User: The target is Ferrous iron transport protein A from Anaerostipes, possibly a single domain of it.

Target sequence: MCIKIRLSEMEPDSQGRISEIIMEEKKERRLLDLGFTEGTKITCIGESFFGSPKAYRIRGAVIALRTSDAGKIYVEMEEKE

Starting minibinder: MEYFEKILEQIKKITGINVYFFDDEESNEEDQKFVLRIILQEYKERHPKRSPEKLEKFEEKIASSDGKVEELAKEFIEIIQ

Backbone model:
């Protein structure tokens, strides 16, 4: 069973798949253009000392997002017992 | 902001590595140092045998430095050219 968490909650080296984006239309359109489409694999590859921003790899690109934006993007990850 | 974007473009031309910061309006110096650290992380992964000692020392400098990101970015470029 997969669990749904906010992208901002991913830890470095963890991986998930884009589930949904709940942002204003302009920002959502920009993310879709960057490949943040449903089912697309995304990996958290690093975070700032203060926890924001974080860096993610998606479709071979590296995107840095503040947690205020990443917290509006949801990912599915495999649940552990 | 605009000056840091030009530095990123130069690094992209040399290395092919681009980190897209999804925030068009502002980044502070700490955000910029974070982006530079991610670029270094990606570079080391792609080129593990290229200047490993210099890059290791540089990585330590970024982590502990209160220097200006512009000077750090120029130093990075000198190392990888």
């Amino acid at each position: 069973m997969c669990i749904k968490i906010r992208l901002s909650e991913m830890e470095p080296d963890s991986q998930g798949r884009i589930s949904e984006i709940i942002m204003e239309e302009k920002k959502e359109r920009r993310l879709l253009d960057l490949g943040f489409t449903e089912g697309t694999k995304i990996t958290c590859i690093g975070e700032s000392f203060f926890g924001s921003p974080k860096a993610y790899r998606i479709r071979g690109a590296v995107i840095a997002l503040r947690t205020s934006d990443a917290g509006k993007i949801y990912v599915e990850m495999e649940e552990k017992e | 902001m605009e000056y840091f974007e030009k530095i990123l473009e130069q690094i992209k031309k040399i290395t092919g590595i681009n980190v897209y910061f999804f925030d068009d309006e502002e980044s502070n110096e700490e955000d910029q140092k974070f982006v530079l650290r991610i670029i270094l992380q990606e570079y080391k992964e792609r080129h593990p045998k290229r200047s490993p000692e210099k890059l290791e020392k540089f990585e330590e400098k970024i982590a502990s430095s209160d220097g200006k990101v512009e000077e750090l970015a120029k130093e990075f470029i000198e190392i990888i050219q």

Reply: All structures and outcomes here are computed rather than measured, with each design assessed at its predicted interface.

User: Rate the binder mutations E26S, S27A and F34P as positive, negative or null for affinity.

Reply: Strongly negative, by prediction. Phe34, in the binder's second helix, covers target residues Gly46 to Ser48 and Pro53 to Ala55. Proline reaches only the target's Phe50 and Pro53, and may distort the helix. Binder positions 26 and 27 have little contact to lose.

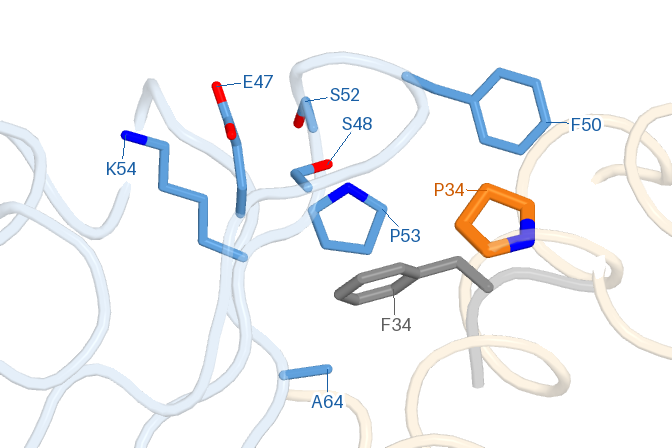
F34P near target Glu47, Ser48, Phe50 and Pro53, with the old side chain gray, the new one orange and target residues blue. Only one of the repeated predictions is pictured each time, with dashes for its possible hydrogen bonds; the description keeps to bonds found in a majority of the models.

User: Do D24W, F34L and I38V make this binder stickier?

Reply: No, less sticky in the prediction. Leu34 keeps phenylalanine's partners and Val38 gains neighbors, but Trp24 trades a salt bridge with target Arg30 for packing. Binder Asp31 also loses its bridge to target Arg66, so weaker charge pairing may be responsible.

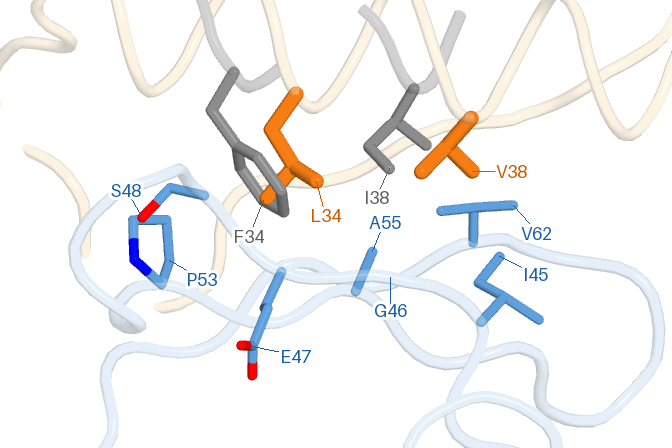
F34L and I38V beside target Ile45, Pro53, Ala55 and Val62.

User: Compared with the running best, does the F21A, E30D, D31E candidate bind better?

Reply: Yes, predicted binding improves, making it the running best. Ala21 gives up packing on target Pro53, Ala64 and Arg66, perhaps making room for binder Phe22, which shifts onto that patch. Glu31 keeps the Arg66 salt bridge and adds Pro53 contact, while Asp30 stays off the target. No mutation can be credited alone.

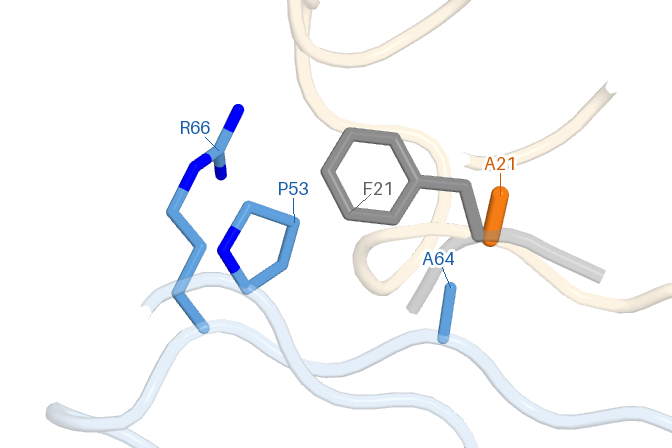
F21A beside target Pro53, Ala64 and Arg66.

User: How would you rate F22A, E31N and Q41E?

Reply: Most likely very negative, and the binder's placement becomes uncertain, so new contacts are unknown. The mutations remove the ring lying on target Pro53 and Ala64 to Arg66, the charge pairing with Arg66, and the amide bonded to the target's Ile45 backbone.

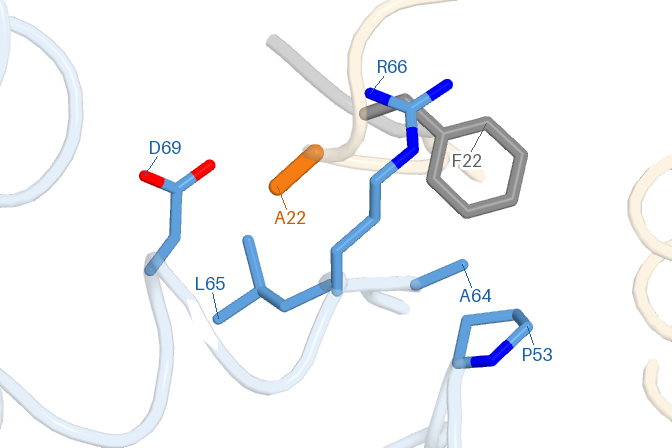
F22A, overlaid on the earlier design's pose, near target Pro53, Ala64, Leu65 and Arg66.

User: Is the binder stickier with F34H, I38W and Q41A?

Reply: No, it is modelled as far less sticky. His34 retains only target Ser48, while bulky Trp38 takes over much of phenylalanine's patch, possibly crowding the helix. Ala41 cannot hydrogen-bond to the target's Ile45 backbone as glutamine does.

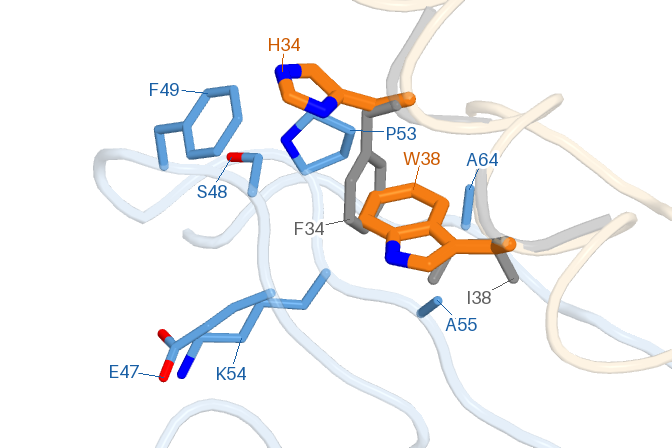
I38W and F34H beside target Glu47, Ser48, Pro53 and Ala55.

User: Do E31S, Q41K and E42D improve on the running best?

Reply: No, predicted binding declines sharply. Lys41 and Asp42 preserve the links to target Ile45 and Arg57, but short, neutral Ser31 loses the salt bridge with target Arg66. That loss is a plausible cause, alongside binder Phe22 leaving target Pro53 and Ala64.

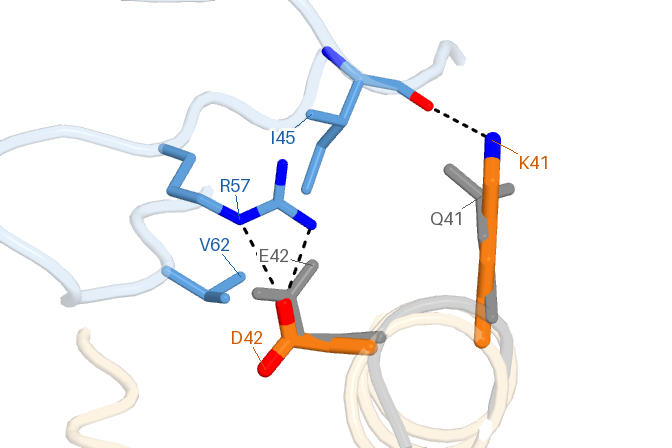
E42D and Q41K beside target Ile45, Arg57 and Val62.

User: Are D24N and E26A positive, negative or null?

Reply: Heavily negative, the prediction suggests. Asn24 picks up a backbone hydrogen bond to target Arg66 as position 26 loses one, but the salt bridge to target Arg30 disappears. Removing these acids probably suits the positively charged surroundings poorly.

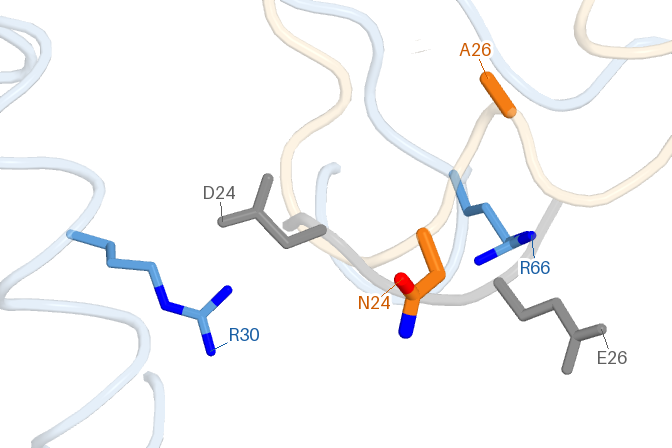
D24N and E26A near target Arg30 and Arg66.

User: Do I17V and S51N add stickiness?

Reply: No, predicted stickiness falls. Ile17 only grazes target Val62, and neither replacement makes lasting contact, so direct contacts explain little. Binder Asn18 does lose its backbone bond to Val62, suggesting an indirect effect.

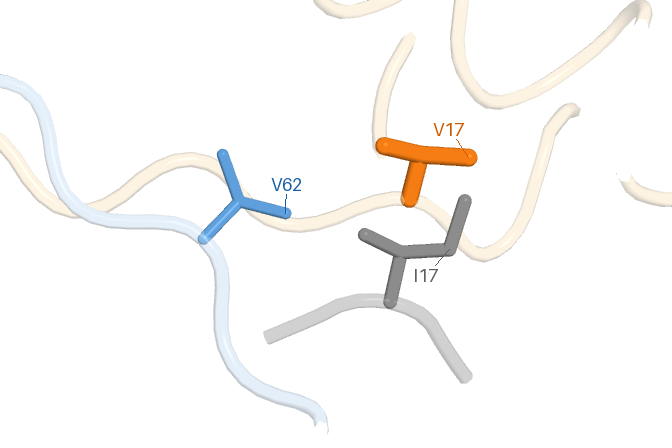
I17V near target Val62.

User: Does the D23N, A73M candidate bind better than the running best?

Reply: Yes, computed binding improves, and it becomes the running best. Loop residue Asp23 pairs with target Arg30; Asn23 instead rests against target Lys27 and hydrogen-bonds to target Asp69. A neutral amide plausibly suits that acidic neighbor. Met73 lies off the interface, but could still contribute.

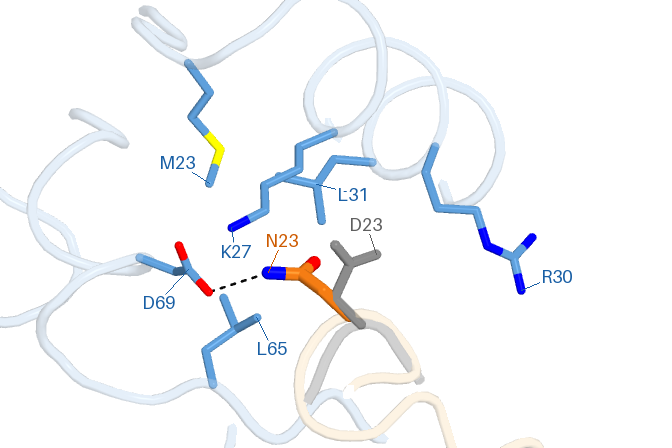
D23N among target Lys27, Arg30 and Asp69.

User: What rating do Y20F, E25D and F34W get?

Reply: A strongly negative one, by prediction. Phe20 keeps the strand's backbone bonds but leaves target Arg30. Shorter Asp25 holds target Arg66 yet loses Lys27. Trp34 bonds to the target's Glu47 backbone but releases Gly46, and binder Ile38 leaves target Ile45, hinting that the larger ring fits poorly.

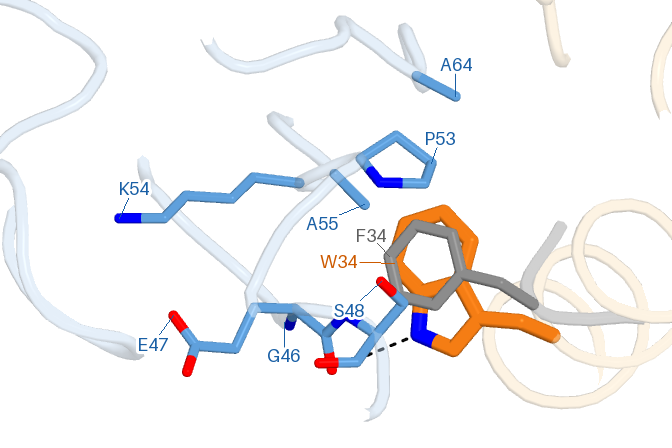
F34W beside target Gly46, Glu47, Pro53 and Ala55.

User: Would A21T, F22Y and E25D make it stickier?

Reply: No, much less sticky is the expectation. Thr21, like alanine, only brushes target Ala64. Tyr22 turns toward target Lys27, Arg30 and Leu31, giving up the backbone bond to Ala64. Asp25 again loses target Lys27, and binder Asn23 loses target Asp69, suggesting a less favorable loop arrangement.

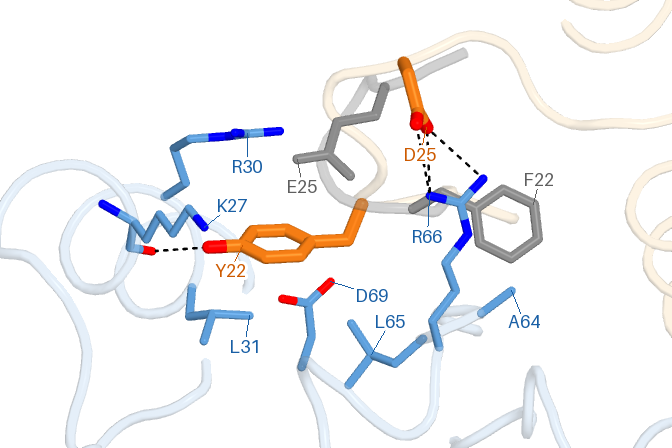
F22Y and E25D near target Lys27, Arg30, Leu31 and Arg66.

User: Against the running best, does binding improve with Y20I and D24M?

Reply: No, modelled binding declines. Ile20 preserves the backbone pairing and contact with target Ile63, but lacks tyrosine's reach to target Arg30 and Leu34. Met24 packs against target Ala64 and Arg66 and sacrifices the Arg30 salt bridge. Either loss could matter.

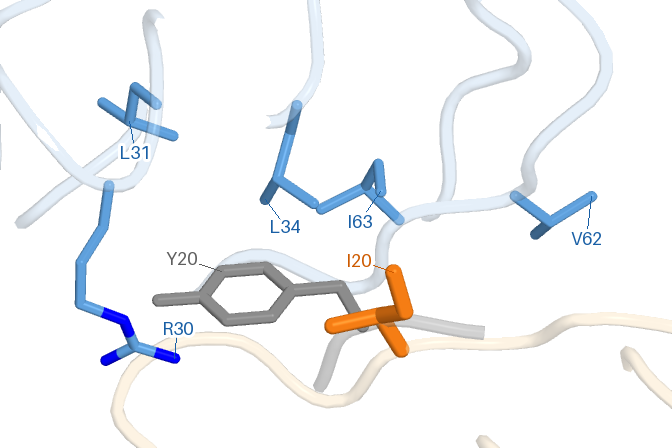
Y20I beside target Arg30, Leu34, Val62 and Ile63.

User: Rate H47Y and E60K for affinity.

Reply: Null, most likely. Neither binder position holds the target before or after, which probably explains the similar prediction, although binder Asn23 slips off target Lys27. The running best stays.

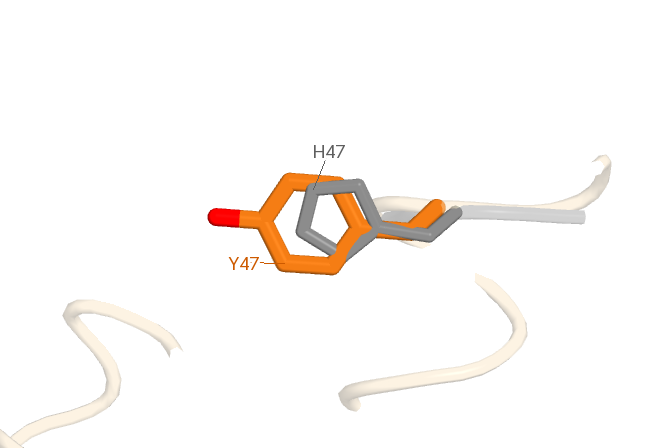
H47Y, with no target residue close enough to draw.

User: Do V19F, S27A and E42L make a stickier binder?

Reply: No, a far less sticky one, as modelled. Phe19 still meets target Val62, and position 27 remains peripheral. Leu42 also keeps Val62 but loses glutamate's packing on target Ile45 and salt bridge with target Arg57, a likely cost.

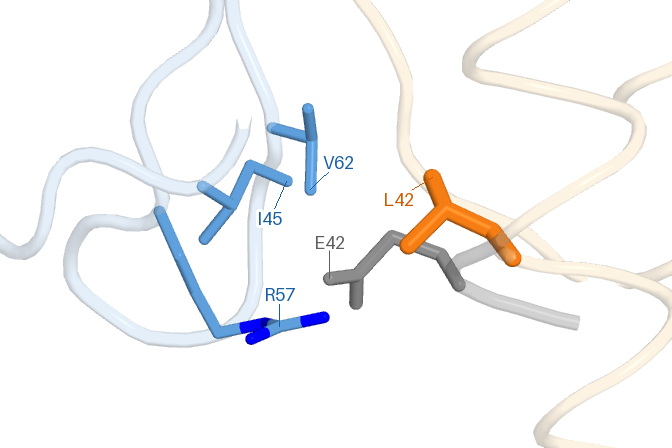
E42L beside target Ile45, Arg57 and Val62.

User: Is binding better than the running best with E26R and I39A?

Reply: No, predicted binding drops steeply. Arg26 loses the backbone hydrogen bond to target Arg66 and brings positive charge to an already positive region. Position 39 has no stable target contact, though shrinking it might loosen the binder's own packing.

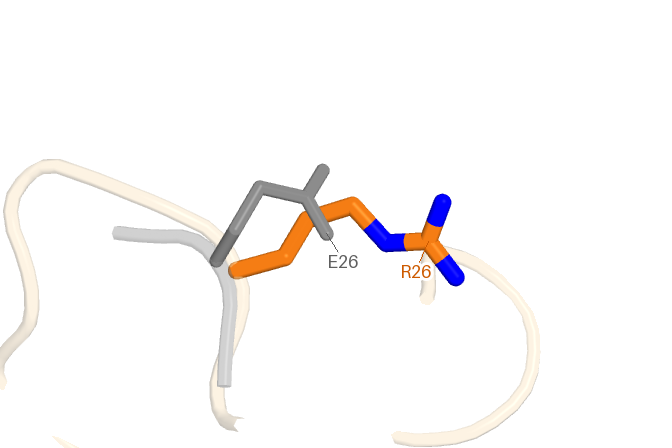
E26R, with no target residue near enough to show.

User: Positive, negative or null for Y20V, F34V and E45Y?

Reply: Very negative in the prediction, and the binder shifts position. Val20 loses target Arg30, Val34 retains only target Pro53, and Tyr45 forfeits the salt bridge with target Arg57. Lost coverage and charge pairing probably compound each other.

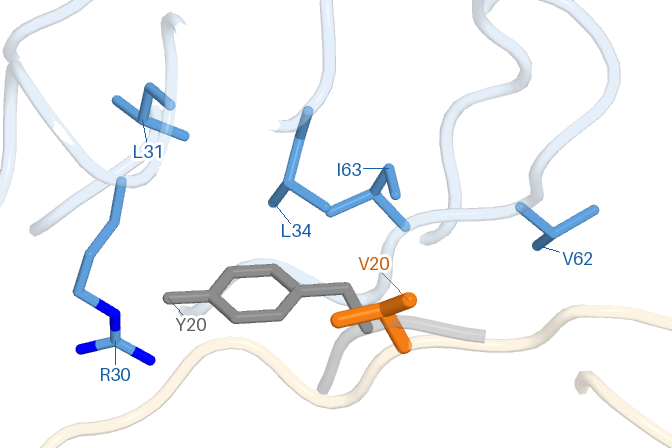
Y20V beside target Arg30, Leu34 and Ile63.

User: Which design is best overall?

Reply: The one carrying F21A, D23N, E30D, D31E and A73M. It is predicted to bind far better than the start, with a confidently modelled interface.

Its sequence: MEYFEKILEQIKKITGINVYAFNDEESNEDEQKFVLRIILQEYKERHPKRSPEKLEKFEEKIASSDGKVEELMKEFIEIIQ

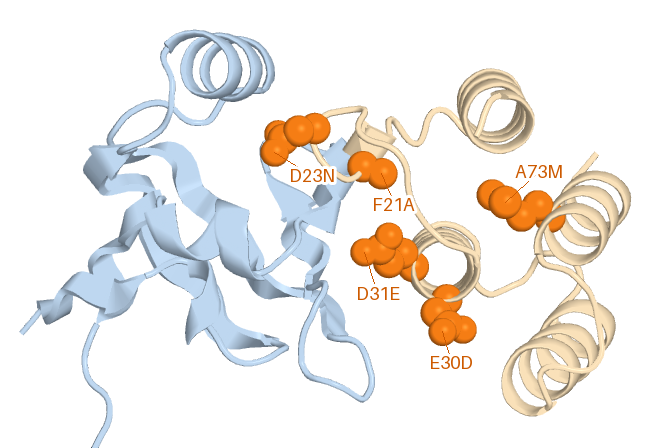
The whole final complex, with the target pale blue, the binder pale orange and side chains that differ from the start as orange spheres.

User: What does this target want from a binder?

Reply: The predictions favor backbone pairing from binder positions 18, 20 and 22 to target Val62 and Ala64, with tyrosine at 20, a small residue at 21 and phenylalanine at 22. In the loop, they favor asparagine at 23 facing target Asp69, and acids at 24 to 26 near target Lys27, Arg30 and Arg66.

Along the binder's helix, they favor Glu31 for target Arg66, Phe34 and Ile38 for the surface around target Ala55, Gln41 for the target's Ile45 backbone, and Glu42 and Glu45 for target Arg57.

They disfavor removing those acids, shortening Glu25, or replacing the rings at 20, 22 and 34, even with other aromatics. Because every candidate combines mutations, each single-position preference remains an inference.